Reading the interface of a minibinder for a Pseudomonas monooxygenase

The starting design is a 65-residue minibinder that lays two helices against a mostly helical patch of its target, a putative quinol monooxygenase from Pseudomonas. All structures and binding effects described here are computed; none are measured.

Target sequence: MSKHVIFTLSLKVSPSNLAALLKVVQQLVADTEKEEGSLTYEYFVSDDESTIAIHERYVDSAAADLHLTHTFPPYSESFAKFTETESFFIHGDVSTELKATLKEAKVIYLKPFAGFDRY

Starting binder sequence: SMSYKEEYEMYKRWAKQLEEIIKRLEKQGKDEQSENMIIFLTVIKKRLEERAEEAREKMMEEENQ

Predicted starting complex, target first:
């Protein structure tokens, strides 16, 4: 199976904060696109504008860790101000180091079961 | 390309910024969803501190050559 690591997150947002969050996210997406190991980085919003879903795909656990520690930190204030985390799933065969890093976070780890991708 | 000293200073700066955000969230006494954000940022802060220590060690190795 692939070494790819996939994050899926669900965040709550107030609809009144959505426009401000979008400006922040557009810059974060641009920075993330520069990461060679980031294959997918997409944000989705619910029809009632109260939920953000994030889909992320990394070539391996090291690439995922780099995003969390190098690219994301400058955006931490805005995410803390505008959002609250509801769920965090990590799919794939995640390294021991990444699991240890995220041990205290409420992460649900999902291993490959069936299917394919064309990456 | 960033030197080990620049990496060290960058990681330390971000860890400090996260600490300040975490302290504000803790003082506000927010709900359980704020708790998930505090935990997430605490994990990132710890990892940043580890990267800063790694950079410091490499910086010291360069100075001893």
């Amino acid at each position: 199976m692939s070494k790819h690591v996939i994050f899926t997150l669900s965040l709550k947002v107030s609809p009144s904060n959505l426009a401000a969050l979008l400006k922040v996210v557009q810059q974060l997406v641009a920075d993330t696109e520069k990461e060679e190991g980031s294959l997918t980085y997409e944000y989705f919003v619910s029809d009632d504008e109260s939920t953000i879903a994030i889909h992320e795909r990394y070539v391996d656990s090291a690439a995922a860790d780099l995003h969390l520690t190098h690219t994301f930190p400058p955006y931490s204030e805005s995410f803390a101000k505008f959002t609250e985390t509801e769920s965090f799933f990590i799919h794939g065969d995640v390294s021991t180091e990444l699991k240890a890093t995220l041990k205290e976070a409420k992460v649900i780890y999902l291993k490959p079961f069936a299917g394919f991708d064309r990456y | 390309s960033m030197s080990y000293k620049e990496e060290y200073e960058m990681y330390k700066r971000w860890a400090k910024q996260l600490e300040e955000i975490i302290k504000r969230l803790e003082k506000q006494g927010k709900d359980e969803q704020s708790e998930n954000m505090i935990i997430f940022l605490t994990v990132i802060k710890k990892r940043l501190e580890e990267r800063a220590e790694e950079a410091r060690e490499k910086m010291m190795e360069e100075e001893n050559q």

The binder's second helix supplies most of the contacts. Its Phe40 rests against target Leu68, Phe72 and Phe88, while its Arg47 and Arg51 form salt bridges with target Asp65. From the first helix, Trp14 covers target Pro73 and Pro74, and Arg24 pairs with target Glu77. Each trial mutates the template, meaning the best binder so far.

1. I21R+R47Y is predicted to bind more weakly than the template. The variant cannot be placed confidently, so its contacts are unknown. Tyrosine cannot keep the salt bridge to target Asp65, and arginine puts a charge where binder Ile21 lay against target Ser76 and Glu77. Either could be costly.

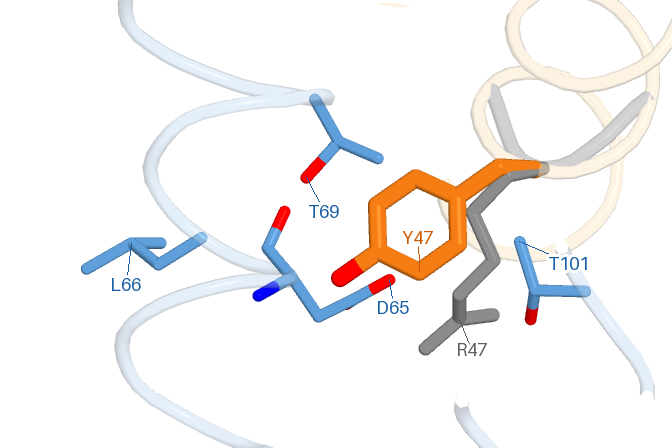
R47Y laid onto the template's pose, with the old side chain gray, the new one orange, and target Asp65, Leu66, Thr69 and Thr101 blue. Here and below, any dashes link polar atoms that lie close in one sampled model; the description keeps to bonds found in a majority of the models.

2. Predicted binding by R47L+R51E resembles that of the template, which stays. Leu47 lies against target Leu68, Thr69 and Thr101, while Glu51 touches Thr69 and brings a like charge near Asp65. Both salt bridges to Asp65 disappear, so either they contribute little or new packing, including binder Tyr11 on target Thr69, compensates.

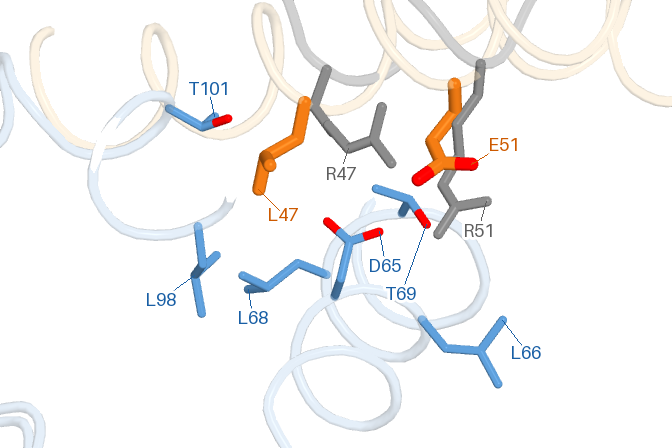
R47L+R51E beside target Asp65, Leu68, Thr69 and Thr101.

3. Modelling places M10S+I44K below the template. No reliable pose emerges. Serine may be too short to replace methionine against target His70, and lysine brings a charge to the spot where isoleucine met target Phe72. Burying an unpaired charge is generally expensive.

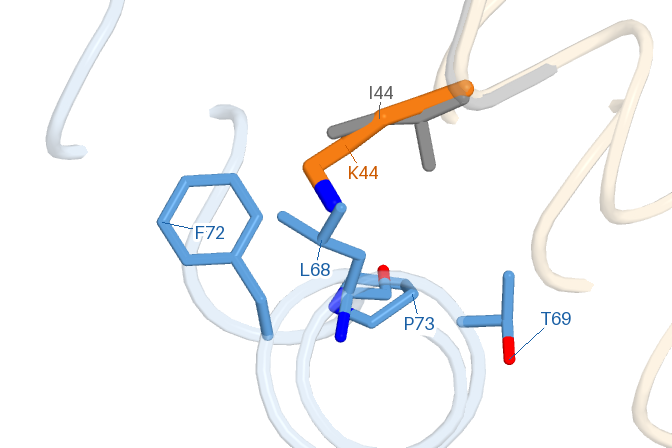
I44K laid onto the template's pose, near target Leu68, Thr69, Phe72 and Pro73.

4. Against the template, F40V+I44V is computed to be weaker. Its position on the target is uncertain. Both original side chains reach target Phe72 from the second helix, and valines, though still hydrophobic, probably leave space unfilled around that ring.

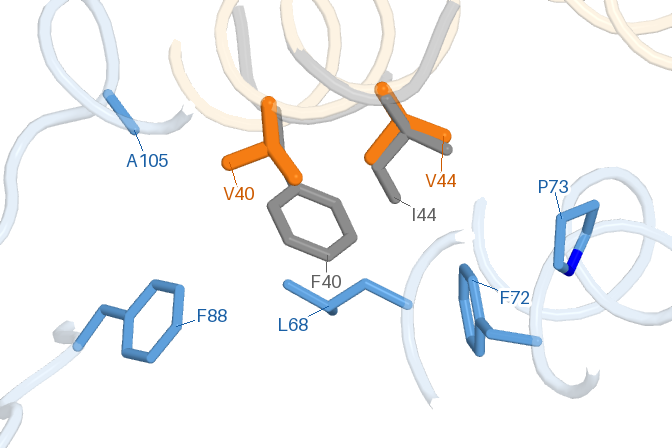
F40V+I44V overlaid on the template's pose, with target Leu68, Phe72 and Phe88.

5. Expected binding by Q33S+L48A trails that of the template. The model finds no dependable arrangement. The mutations trim two widely spaced supports on the second helix, Gln33 against target Glu84 and Leu48 against target Thr69 and Pro73, and their effects cannot be separated.

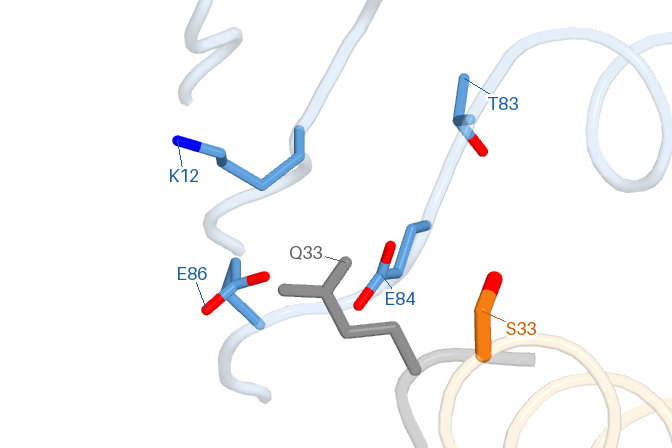
Q33S near target Lys12, Thr83, Glu84 and Glu86.

6. The prediction puts R24Y+N36Q+R47H below the template. The new contacts are unresolved. The arginines being replaced form salt bridges with target Glu77 and Asp65, and binder Asn36 hydrogen-bonds to target Lys106 and the Thr85 backbone, so several polar links are at risk together.

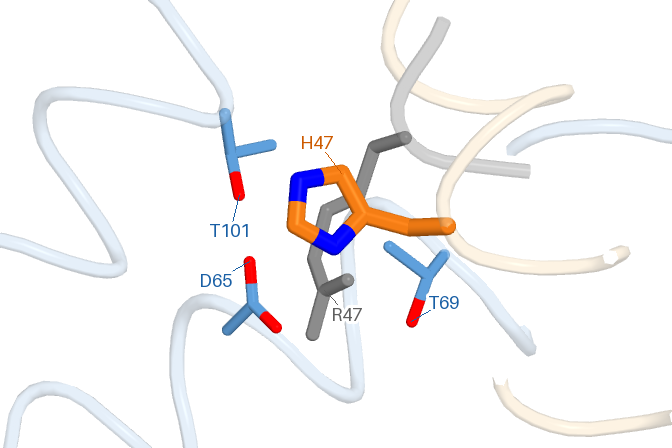
R47H with target Asp65, Thr69 and Thr101.

7. W14F+L18Y+L48M is predicted to be far stronger than the template, and replaces it. The binder shifts on the target. Phe14 meets target His70, whereas tryptophan covered Pro73 and Pro74. Tyr18 trades leucine's contact with target Ser76 for Pro73 and a hydrogen bond to the Thr69 backbone. Met48 only grazes target Thr69 and His70. Elsewhere, binder Arg24 and Leu25 settle against target Glu77 and binder Glu32 pairs with target Lys106, while some contacts go, including binder Met10 on target His70. The gain may come from this reseating as a whole.

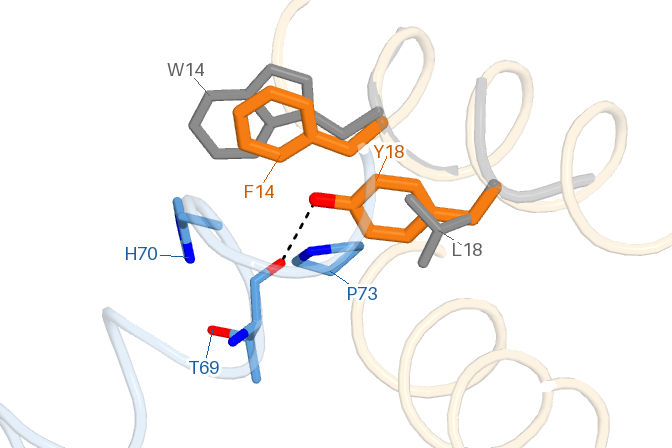
L18Y+W14F near target Thr69, His70 and Pro73, with the old binder laid onto the new pose.

8. Modelled binding by Q33V+L41Y falls far behind that of the template. There is no trustworthy pose to inspect. Valine cannot reproduce glutamine's side-chain hydrogen bonding near target Thr83 and Thr85, and tyrosine may be too bulky where binder Leu41 fits against target Pro73 and Ser76.

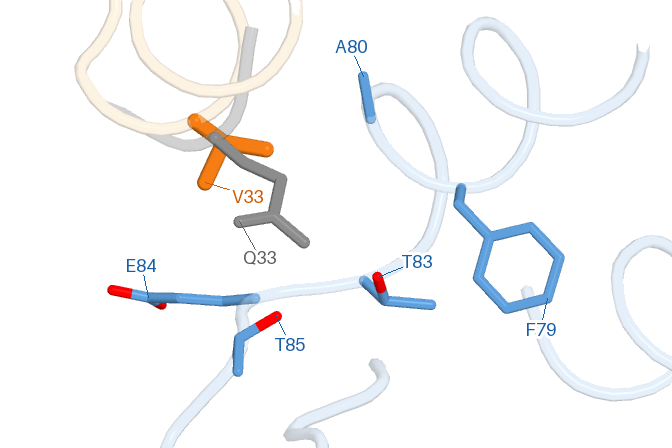
Q33V laid onto the template's pose, near target Ala80, Thr83, Glu84 and Thr85.

9. The calculation places F14L+Q33S above the template, and both mutations carry forward. Leu14 keeps the contact with target His70, suggesting that a ring is unnecessary there. Ser33 touches less of the target than glutamine did, but stays on Ala80 and hydrogen-bonds to the Thr83 backbone. Binder Glu32 loses its salt bridge. Q33S also appears in the unfavorable trial 5, so the accompanying mutation or the pose probably matters.

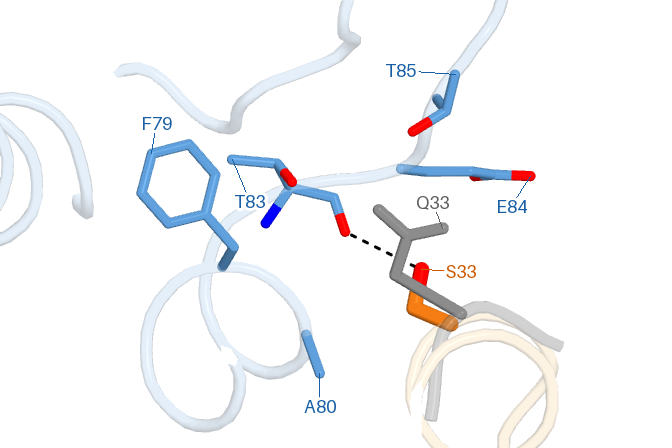
Q33S beside target Ala80, Thr83, Glu84 and Thr85.

10. Compared with the template, M37N+I39K is expected to be far weaker. Asn37 hydrogen-bonds to the backbone of target Ser76 and touches Ala80, but lacks methionine's contact with Phe72. Lys39 meets target Glu104, as isoleucine did. Binder Ile21 and Arg24 also lose their packing against target Glu77. Plausibly, new hydrogen bonds do not repay the lost nonpolar contact.

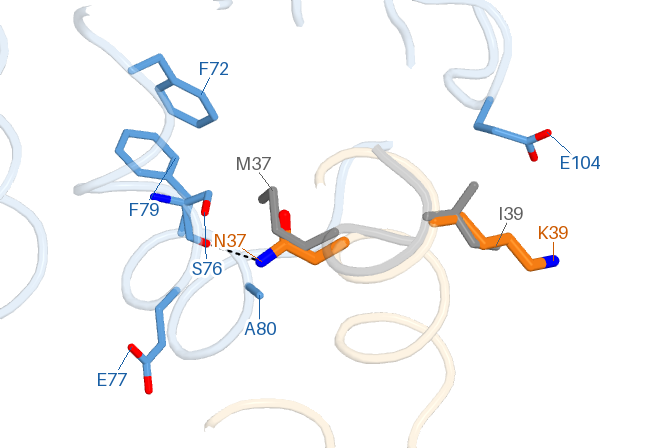
M37N+I39K with target Phe72, Ser76, Ala80 and Glu104.

11. Computed binding by V43G+M48L is similar to that of the template, so neither mutation is kept. Gly43 gives up valine's contacts with target Thr101 and Lys103 and just brushes Glu104, while Leu48 sits more fully on target Thr69 than methionine did. The effects may cancel, or both may be small.

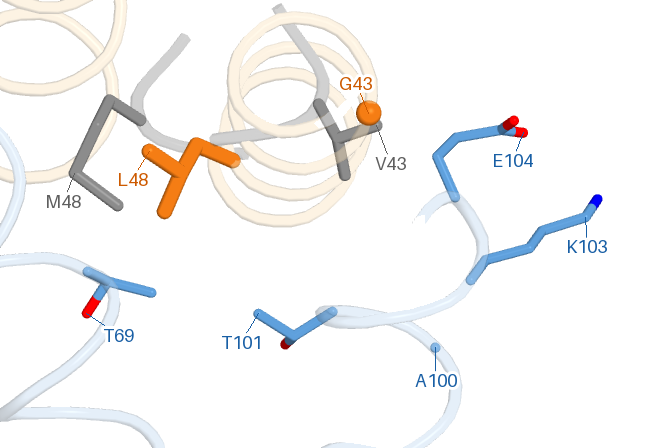
V43G+M48L near target Thr69, Thr101, Lys103 and Glu104.

12. Modelling ranks Y11E+L41M far below the template. The variant has no well-defined placement. Binder Tyr11 hardly reaches target His70, whereas Leu41 sits against target Pro73 and Ser76. That makes the more flexible methionine a suspect, although glutamate could also disturb the binder's own first helix.

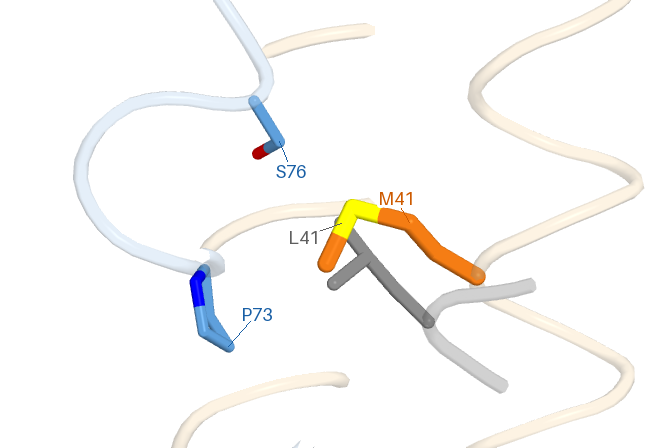
L41M beside target Pro73 and Ser76.

13. Y18V+Q28M is predicted to be stronger than the template, and takes its place. Val18 keeps the contact with target Pro73 without tyrosine's hydrogen bond. In the binder's loop, Met28 lies against target Glu77 and Lys81, which glutamine only skimmed. Binder Ile21 also gains target Pro73, and binder Arg47 gains target Ala100. Charged side chains have nonpolar stems, and covering these with methionine may be part of the benefit.

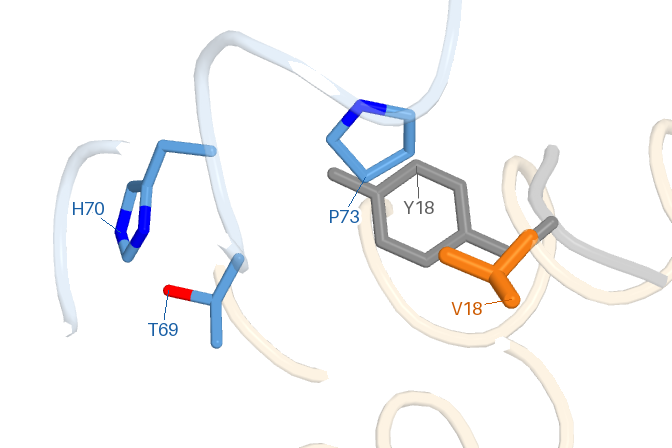
Y18V with target Thr69, His70 and Pro73.

14. Predicted binding by R24N+S33W+R47D lags far behind that of the template. No pose is convincing, and each mutation offers a possible cause. Asn24 cannot form the salt bridge to target Glu77, and Trp33 may crowd target Ala80 and Thr83. Asp47 is short and acidic where arginine reached target Ala100, Thr101 and the Glu97 backbone.

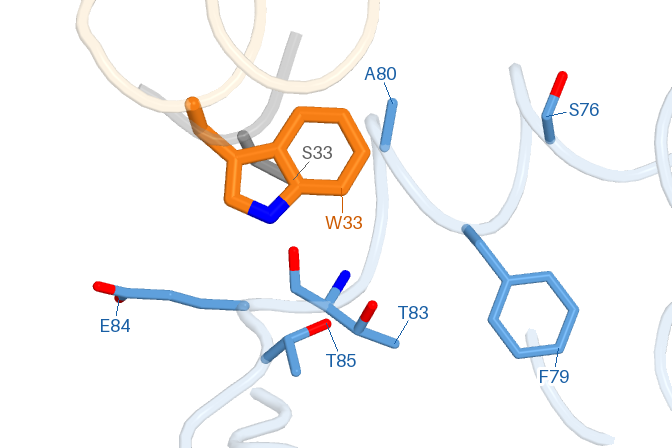
S33W near target Phe79, Ala80, Thr83 and Glu84.

15. The prediction sets S33I+V43A far below the template. Ile33 touches target Ala80 and Glu84 but loses serine's hydrogen bonds to the Ala80 and Thr83 backbone. Ala43 keeps target Glu104 and loses Thr101. Since even glycine is tolerated at position 43 in trial 11, albeit in another context, S33I is the likelier cause.

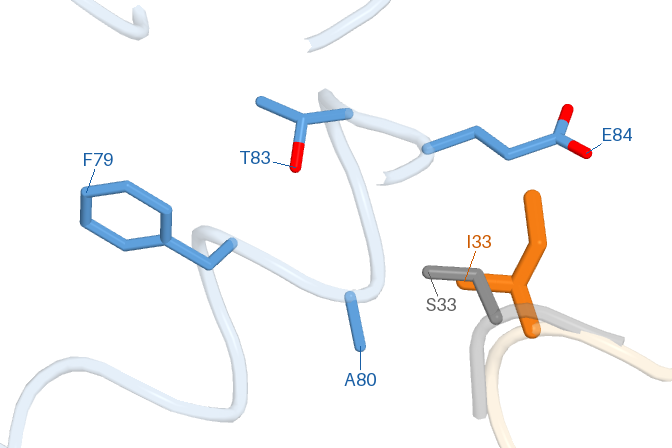
S33I beside target Phe79, Ala80, Thr83 and Glu84.

16. Relative to the template, L14M+S33A+I44F is computed to be far weaker. Its contacts cannot be assigned with confidence. Ala33 lacks serine's hydroxyl for bonding to the target backbone, Phe44 adds bulk where isoleucine met target Thr69, and Met14 changes the side chain facing target His70. None can be singled out.

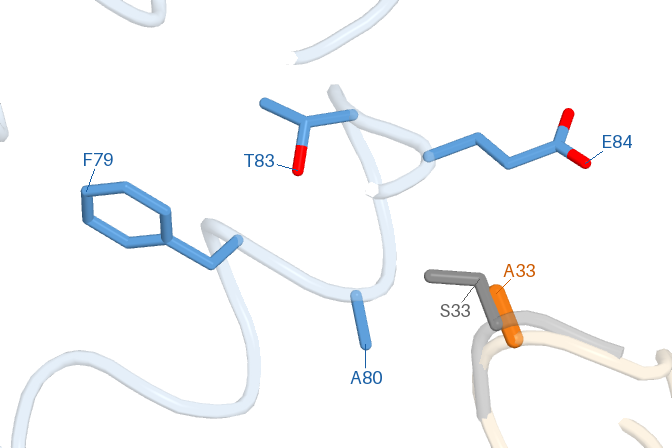
S33A overlaid on the template's pose, with target Phe79, Ala80, Thr83 and Glu84.

17. Expected binding by L25I+M37L falls far short of the template's. Ile25 keeps target Glu77 and adds Ser76, while Leu37 retains only target Ala80, losing Phe72 and Ser76. As in trial 10, a shorter residue at position 37 misses Phe72, which suggests that methionine's reach matters and hydrophobicity alone is insufficient.

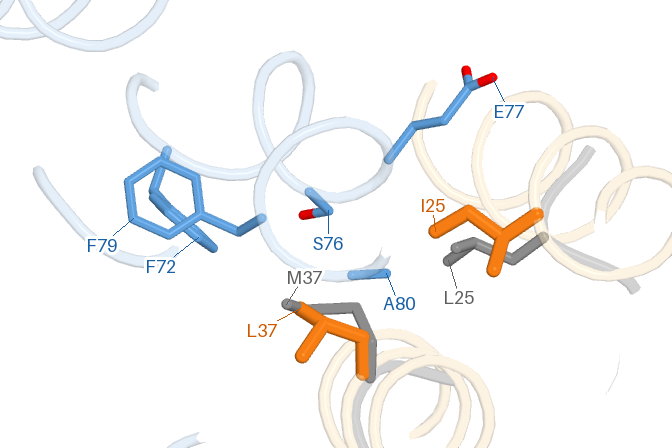
M37L+L25I with target Phe72, Ser76, Glu77 and Ala80.

18. The calculation puts R24W+L41M+R47N far below the template. The binding geometry is uncertain. Trp24 lacks the charge to pair with target Glu77, Asn47 probably cannot span arginine's contacts with target Glu97, Ala100 and Thr101, and Met41 again replaces the leucine on target Pro73 and Ser76.

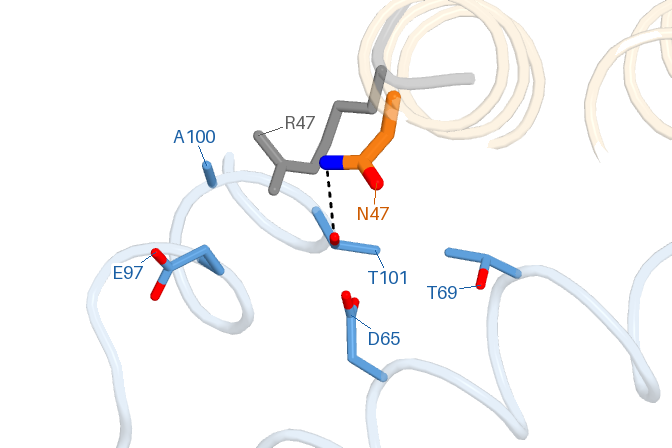
R47N near target Glu97, Ala100 and Thr101.

The best design overall comes from trial 13. It differs from the start by W14L+L18V+Q28M+Q33S+L48M and is predicted to bind far better, with a confidently modelled interface.

Final binder sequence: SMSYKEEYEMYKRLAKQVEEIIKRLEKMGKDESSENMIIFLTVIKKRMEERAEEAREKMMEEENQ

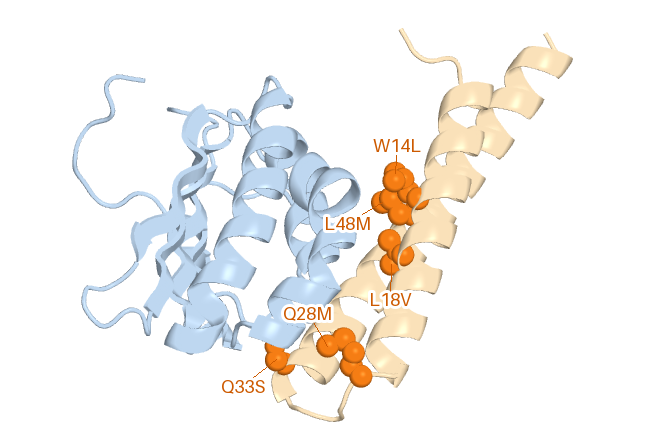
The final complex, with the target pale blue, the binder pale orange and the side chains that differ from the start as orange spheres.

Because every trial combines mutations, the preferences at single positions are inferences. The predictions favor a hydrophobic center on the binder's second helix: a long Met37 and an aromatic Phe40 reaching target Phe72, Leu41 on target Pro73 and Ser76, and Ile44 on target Thr69. On the first helix, modest nonpolar residues, Leu14 and Val18, suffice against target His70 and Pro73.

Around that center, they favor a small hydrogen-bonding Ser33 at the backbone of target Ala80 and Thr83, a positive Arg24 with nonpolar Leu25 and Met28 around target Glu77, and a long Arg47 reaching target Thr101, although leucine is tolerated there in the starting pose. Binder positions 43 and 48 allow some variation. The predictions argue against shortening residue 37 or 40, replacing Arg24, Leu41 or Ile44, and putting a bulky or nonpolar side chain at position 33.